# Side-chain swaps in a nanobody against an Arthrobacter tail terminator

The starting design was a 126-residue nanobody (VHH) with no settled position on its target, the tail terminator from Arthrobacter. All structures and binding effects here came from computation, not from experiment.

Target sequence: MTVVYGSTGFRIRLLTAIGQYLGTAQVGRWMTSGTYLSTDTAITIDVLPATPDKGIAMTLYPVSDSLGTDTVIGLQLRIRGKANDRISDKDIVDRAFDALHGVNGITLDGIPIVLIEHKSGAALGPDGNNRLEHTANYYITLTRTGPNRDD

Starting nanobody: EVQLQASGGGLVQAGGSLRLSCAASGRTDSLAYMAWFRQAPGKEREFVTAIFWPVGPTSYTDSVKGRFTISRDNAKNTVYLEMNSLKPEDTAVYYCATIGIGYDYDPKRPENYDYWGQGTQVTVSS

This is the structural model for those sequences.
Amino acid sequence: MTVVYGSTGFRIRLLTAIGQYLGTAQVGRWMTSGTYLSTDTAITIDVLPATPDKGIAMTLYPVSDSLGTDTVIGLQLRIRGKANDRISDKDIVDRAFDALHGVNGITLDGIPIVLIEHKSGAALGPDGNNRLEHTANYYITLTRTGPNRDD
Amino acid sequence: EVQLQASGGGLVQAGGSLRLSCAASGRTDSLAYMAWFRQAPGKEREFVTAIFWPVGPTSYTDSVKGRFTISRDNAKNTVYLEMNSLKPEDTAVYYCATIGIGYDYDPKRPENYDYWGQGTQVTVSS
């Protein structure tokens, strides 16, 4: 069987699915094209853009991968609030938590999600434009298939 | 493909209570919002309430806040609408609707919902 997750590998497919999920949950805005509005919270892969101020950059990292049915992948959110503001960064952290922590038994773009759990976070202080940043780390337990996995 | 079956409507006096149910079947593992809309005679269909299915956040139109409660039973793929302190102006056909996980949707707009139940009549007499 040809595994078709678009033209991209599993990592980009999962990040895209999480971006769509967070956008649907109204945590921020996930766009495939166009320009974010200044009032948006931009959901992006890897890199917080220069604008808008508010953003969530997503990265994945390995946690554990048994050759059985389940894999645990780390998701780090790097979250940034509005310039000169002490509230919006925390609001974004809380919205992300409310959307992700405790998710179970759903499928994201054909990937069965067993559980998502918040694991850690840190306040990073301001960036060069006085925008407060945070990290928030989640473990995603999911089912993944591939050429070297039990199916 | 999702099928929705709404039930629980009826006739009730003002100040009374009803509980509506909306059971989902079919491909229910990718649902994002389940919502109730209502349509009174001669009026457009209006948003009542929605629940974000994966984790449970809820929203309500102002006129029902404090009186109506949406809840879910994931084991039965069912949402409930508990309606208390009912008023004659709550008289309408109540529709449940659902939309899947995708792009940025406004859950209050009926045109964004892909699947609809047949509706159940709620009549509140004075």

Residues are numbered sequentially along each chain, without an antibody numbering scheme. Every swap was made in the nanobody, and each trial was built on and compared with the best design so far, called the template.

## Trial 1: Y to R at position 33, P to L at 57, P to V at 107

Swapping Y to R at position 33 in CDR1, P to L at 57 in CDR2 and P to V at 107 in CDR3 decreased predicted affinity. The nanobody gained a positive charge and lost an aromatic ring and two backbone-restraining prolines. Neither version could be placed reliably, so contacts offered no explanation. The starting design remained the template.

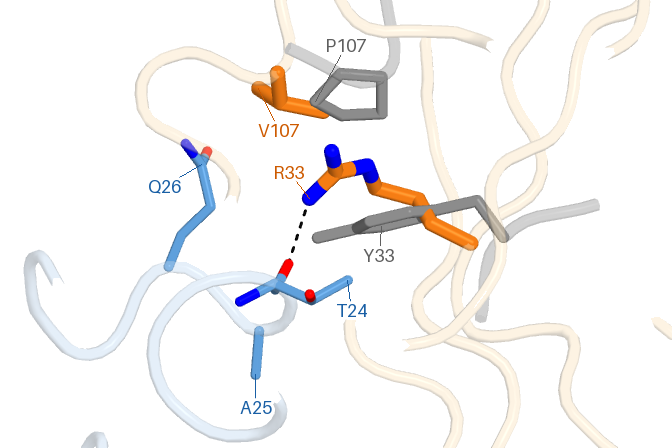
Y to R at position 33 and P to V at 107 near target T24, A25 and Q26, with old side chains gray, new ones orange and target residues blue. Each close-up shows one of several predicted models, with close polar atoms joined by dashes; the discussion ignores those that don't recur across predictions.

## Trial 2: Y to G at position 103

With Y to G at position 103 in CDR3, predicted affinity increased. The nanobody now took up a defined position, with the backbone of G103 hydrogen-bonded to target T24, including to that residue's own backbone. T24 lies in a helix, and removing the bulky ring probably let CDR3 come close enough to reach it. This design became the template.

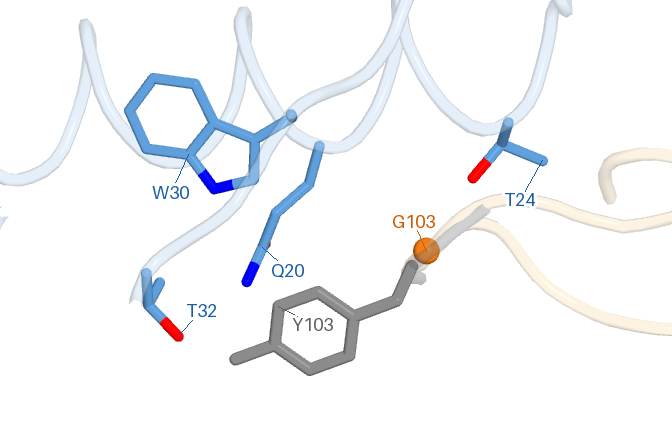
Y to G at position 103, with target Q20, T24, W30 and T32.

## Trial 3: Y to Q at position 33, G to N at 103, D to S at 104

Combining Y to Q at position 33, G to N at 103 and D to S at 104 decreased predicted affinity sharply. In the template, binder Y33 lay against target T24 and hydrogen-bonded to its backbone, and G103 held the same residue. Binder D104 packed against target G23 and R29, forming a salt bridge with the arginine. The variant had no dependable placement. All three swaps disturbed interface residues, so none could be singled out, and they were discarded.

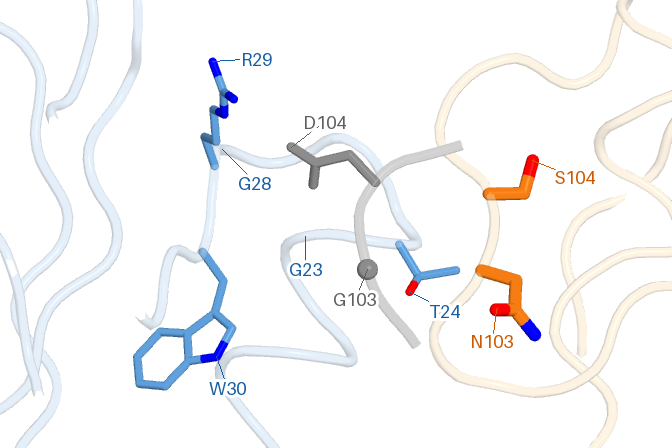
G to N at position 103 and D to S at 104, laid onto the template's pose beside target G23, T24, G28, R29 and W30.

## Trial 4: Y to N at position 105

Predicted affinity decreased steeply after Y to N at position 105 in CDR3. Binder Y105 had rested on target T24 while its backbone hydrogen-bonded to Q26, in the loop following the helix. With asparagine, the binding arrangement became uncertain. A small polar amide is probably a poor substitute for nonpolar surface against threonine's methyl group. The template kept Y105.

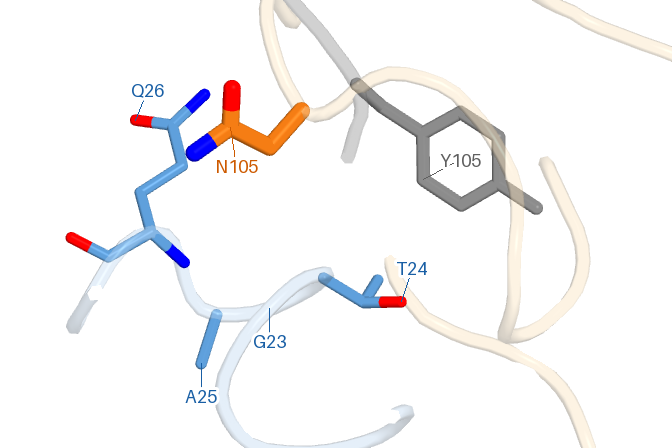
Y to N at position 105, laid onto the template's pose beside target G23, T24, A25 and Q26.

## Trial 5: G to S at position 103

G to S at position 103 left predicted affinity about the same. Serine's backbone still hydrogen-bonded to target T24, although the backbone-to-backbone bond disappeared. Binder D104 also stopped packing on target R29, and binder Y105 on T24. The position apparently had room for a small side chain, with some rearrangement nearby. Glycine stayed in the template.

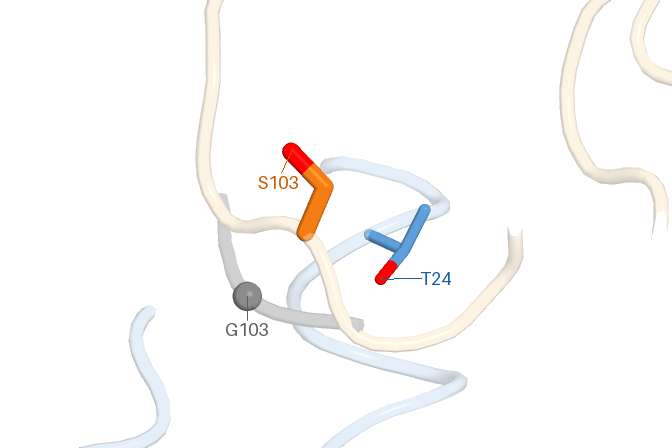
G to S at position 103, with target T24.

## Trial 6: D to Y at position 29, Y to K at 33, P to T at 57

A large decrease in predicted affinity followed D to Y at position 29, Y to K at 33 and P to T at 57. Binder D29 in CDR1 had packed against T107 in a target strand, hydrogen-bonding to it through both backbone and side chain. Binder Y33 had held target T24, whereas P57 only grazed target D98. The variant could not be positioned with confidence. The CDR1 swaps were the likelier causes, but this trial could not separate them, and the template was unchanged.

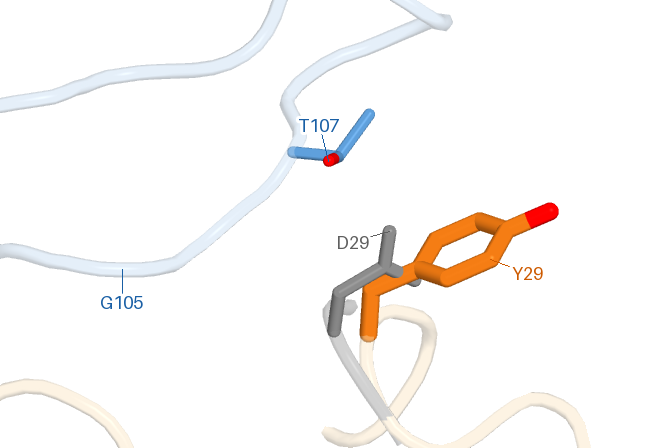
D to Y at position 29, laid onto the template's pose beside target G105 and T107.

## Trial 7: D to Y at position 29

On its own, D to Y at position 29 also decreased predicted affinity greatly. In place of D29's close fit with target T107, there was no reliable pose. This swap was therefore enough to cause a loss like the previous one. Tyrosine has a backbone like aspartate's, but its large ring may have kept that backbone from pairing with the strand. D29 was retained.

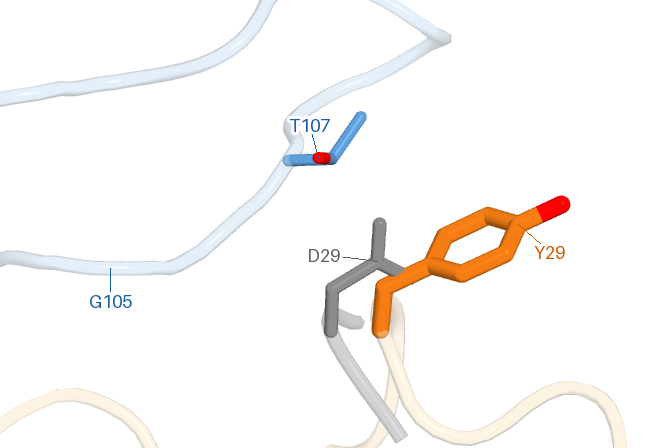
D to Y at position 29, with target G105 and T107.

## Trial 8: D to I at position 29

Swapping D to I at position 29 produced another large decrease in predicted affinity, and the placement was again uncertain. Isoleucine is smaller than tyrosine, but it is branched near the backbone and its side chain cannot hydrogen-bond to target T107. Together, the two substitutions suggested that this spot suited a short polar group better than hydrophobic bulk. The template stood.

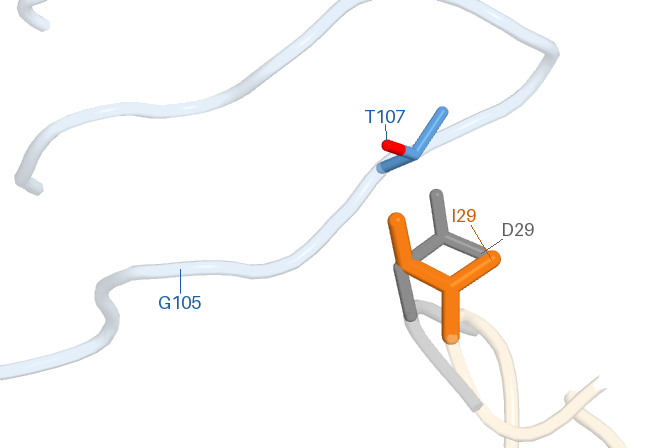
D to I at position 29, with target G105 and T107.

## Trial 9: D to V at position 104

Predicted affinity decreased markedly with D to V at position 104. Binder D104 had sat against target G23 and paired its charge with target R29, whereas the valine variant found no clear position. Valine offers neither a charge nor a side-chain hydrogen bond, which probably made it a poor neighbour for this polar target loop. The swap was dropped.

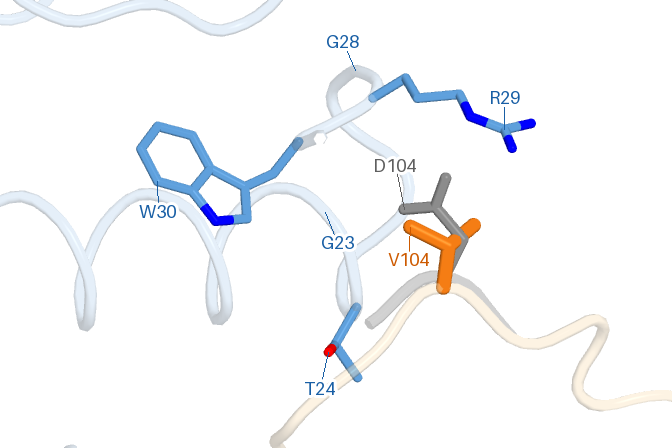
D to V at position 104, with target G23, T24, G28, R29 and W30.

## Trial 10: P to N at position 107

P to N at position 107 decreased predicted affinity. Binder P107 had only brushed target Q26, yet the asparagine variant lacked a trustworthy pose. So light a contact did not readily explain the result. The proline ring may have helped shape CDR3 or supplied useful nonpolar surface, and it remained in the template.

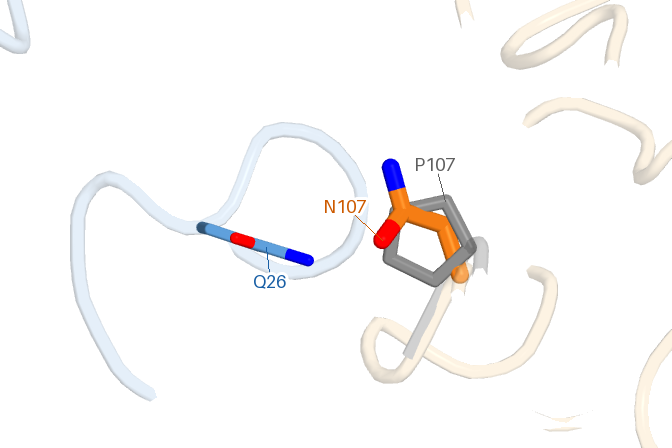
P to N at position 107, with target Q26.

## Trial 11: N to E at position 112

Predicted affinity increased with N to E at position 112 in CDR3. Neither residue made lasting contact with the target, and elsewhere binder D104 lost its packing against target R29. The contacts did not account for the gain, though an indirect effect on the loop was possible. E112 was carried forward in the new template.

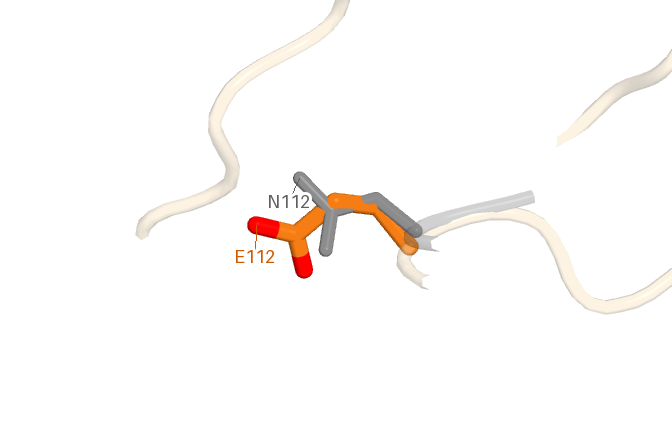
N to E at position 112, with no target residue close enough to draw.

## Trial 12: D to N at position 104

Changing D to N at position 104 increased predicted affinity. In this template, D104 made only glancing contact with target G23 and R29. Asparagine packed against R29 and hydrogen-bonded to the backbone of target W30. It is nearly the same size as aspartate, but its neutral amide can donate hydrogen bonds as well as accept them. Read alongside the valine result, this suggested that the site needed well-placed polar atoms more than a negative charge. N104 joined the template.

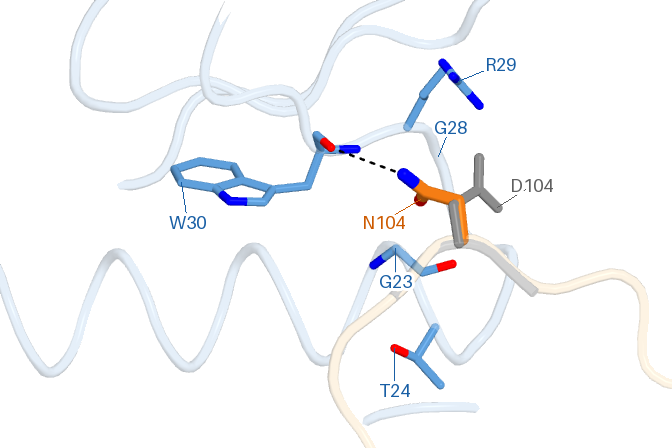
D to N at position 104, with target G23, T24, G28, R29 and W30.

## Trial 13: D to N at position 29, Y to S at 33, V to Y at 55

Together, D to N at position 29, Y to S at 33 and V to Y at 55 decreased predicted affinity by a wide margin. Binder D29 had gripped target T107, and Y33 had held T24 while also hydrogen-bonding to target Q26. Binder V55 in CDR2 had packed on target A99 and V103. No convincing pose remained. Serine may have been too short to replace Y33, or tyrosine too large at 55, and the effect of asparagine at 29 could not be isolated. None was kept.

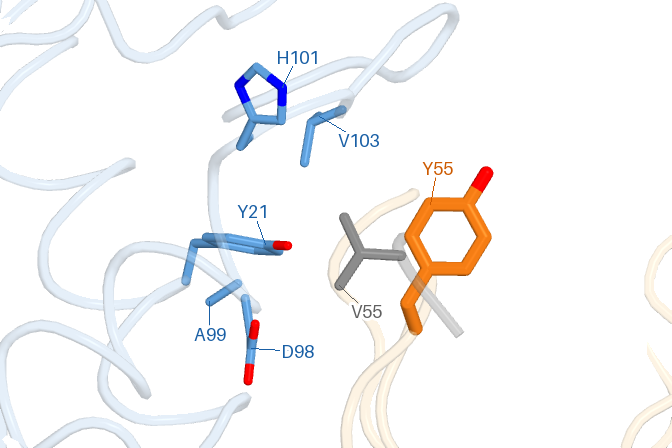
V to Y at position 55, with target Y21, D98, A99, H101 and V103.

## Trial 14: G to L at position 100, K to E at 108

The pair G to L at position 100 and K to E at 108 increased predicted affinity. Neither CDR3 position touched the target consistently, before or after. Over in CDR1, however, binder S30 gained a hydrogen bond to the backbone of target T107. The swaps may have subtly adjusted how the nanobody sat, although neither could be credited alone. Both entered the template.

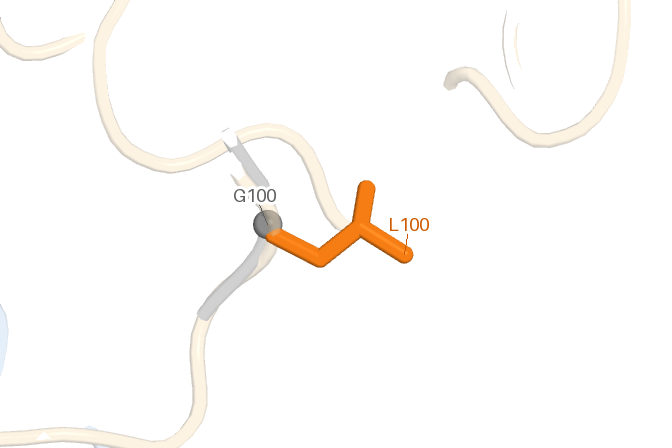
G to L at position 100, with no target residue close enough to draw.

## Trial 15: V to T at position 55, P to K at 57, P to Y at 107

With V to T at position 55, P to K at 57 and P to Y at 107, predicted affinity increased. Threonine, similar in shape to valine, kept the packing on target A99 but lost that on V103. Position 57 had no persistent target contact with either residue. Binder Y107 packed on target Q26, as proline had in this template, showing that proline was not essential in this setting. Tyrosine's broad ring could suit the glutamine, but the contacts did not reveal which swap helped. All three were carried forward.

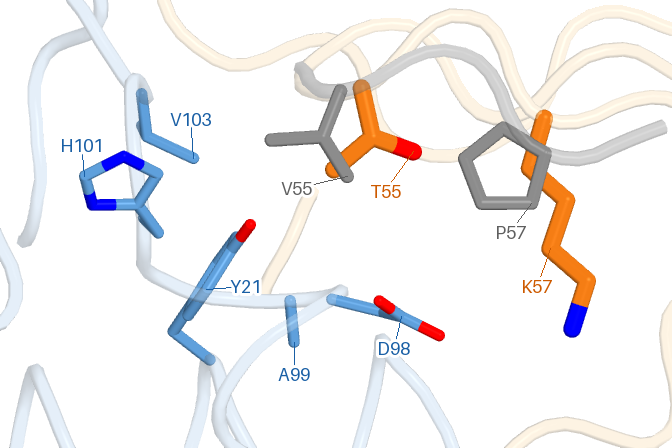
V to T at position 55 and P to K at 57, with target Y21, D98, A99, H101 and V103.

## Trial 16: Y to I at position 105

Predicted affinity was essentially unchanged by Y to I at position 105. Isoleucine preserved both the packing on target T24 and the backbone hydrogen bond to Q26. Set against the asparagine result on an earlier template, this suggested that nonpolar bulk mattered here, while the aromatic ring and hydroxyl were dispensable. The template kept tyrosine.

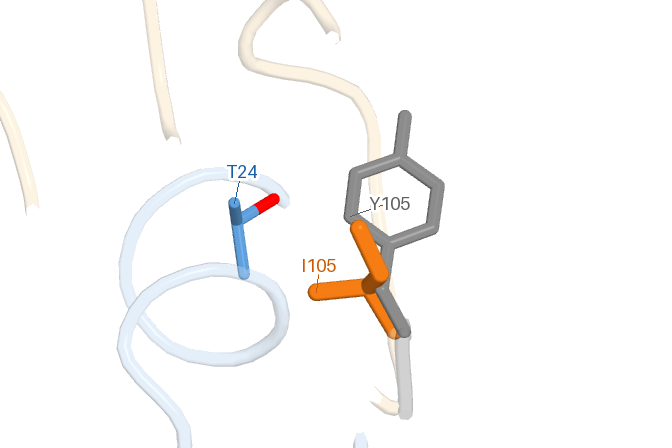
Y to I at position 105, with target T24.

## Trial 17: P to E at position 110

P to E at position 110 made no appreciable difference to predicted affinity. Neither side chain engaged the target steadily, and this part of CDR3 apparently tolerated both losing proline and gaining a charge. The swap was not adopted.

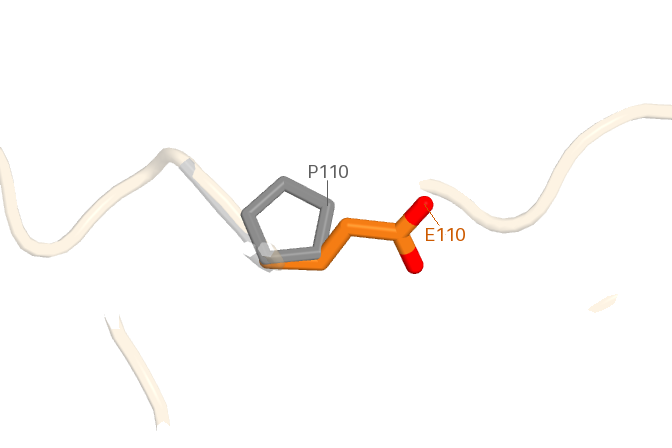
P to E at position 110, with no target residue close enough to draw.

## Trial 18: R to D at position 109

After R to D at position 109, predicted affinity stayed about level. Both residues lacked a sustained target contact, which probably explained why even a charge reversal mattered so little. R109 remained.

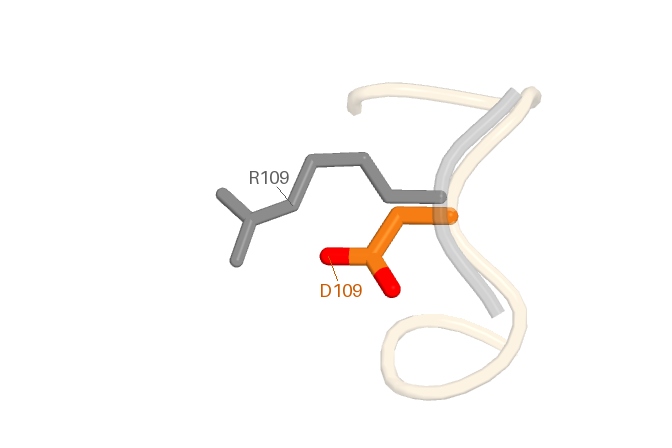
R to D at position 109, with no target residue close enough to draw.

## The final design

The best design overall came from trial 15. It differed from the start by T55, K57, L100, G103, N104, Y107, E108 and E112. Its predicted affinity was far higher, and its interface was modelled with confidence.

Final nanobody: EVQLQASGGGLVQAGGSLRLSCAASGRTDSLAYMAWFRQAPGKEREFVTAIFWPTGKTSYTDSVKGRFTISRDNAKNTVYLEMNSLKPEDTAVYYCATILIGGNYDYERPEEYDYWGQGTQVTVSS

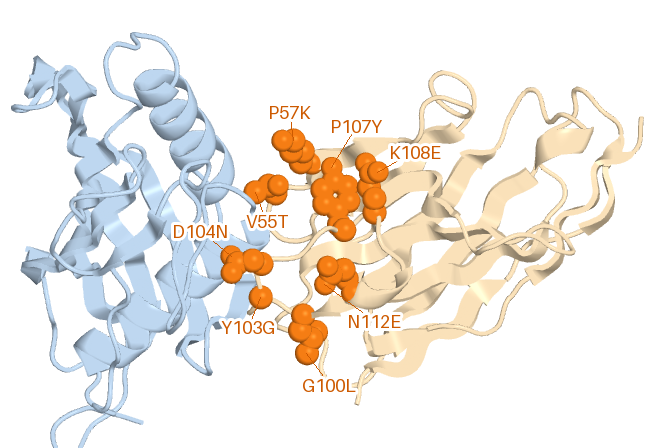
The whole final complex, with the target pale blue, the nanobody pale orange and side chains that differ from the start as orange spheres.

## What this target wants from a binder

The modelled interface centred on target T24 and the loop after its helix. Binder G102 and G103 hydrogen-bonded to T24 through their backbones, Y33 and Y105 packed against it, and N104 reached target R29 and W30. Here the predictions favored glycine or serine over tyrosine at 103, a short amide at 104, and nonpolar bulk, tyrosine or isoleucine, at 105. At binder position 107, proline and tyrosine both packed on target Q26. Y33 appeared worth keeping, although it was only ever replaced alongside other swaps.

On the target strand, the predictions favored aspartate at binder position 29, paired backbone to backbone with T107 and supported by binder S30. Nonpolar packing completed the site: binder F52 on target Y21, T24 and A25, P54 on Y21 and I106, and I101 on Y21 and L108. Those three positions were never varied. Binder position 55 accommodated a compact, branched valine or threonine against target A99.

The predictions argued against tyrosine or isoleucine at binder position 29, valine at 104, and asparagine at 105 or 107. They favored designs carrying L100, E108 and E112 away from the contact surface, but added negative charge was no general recipe, since it brought no predicted gain at 109 or 110.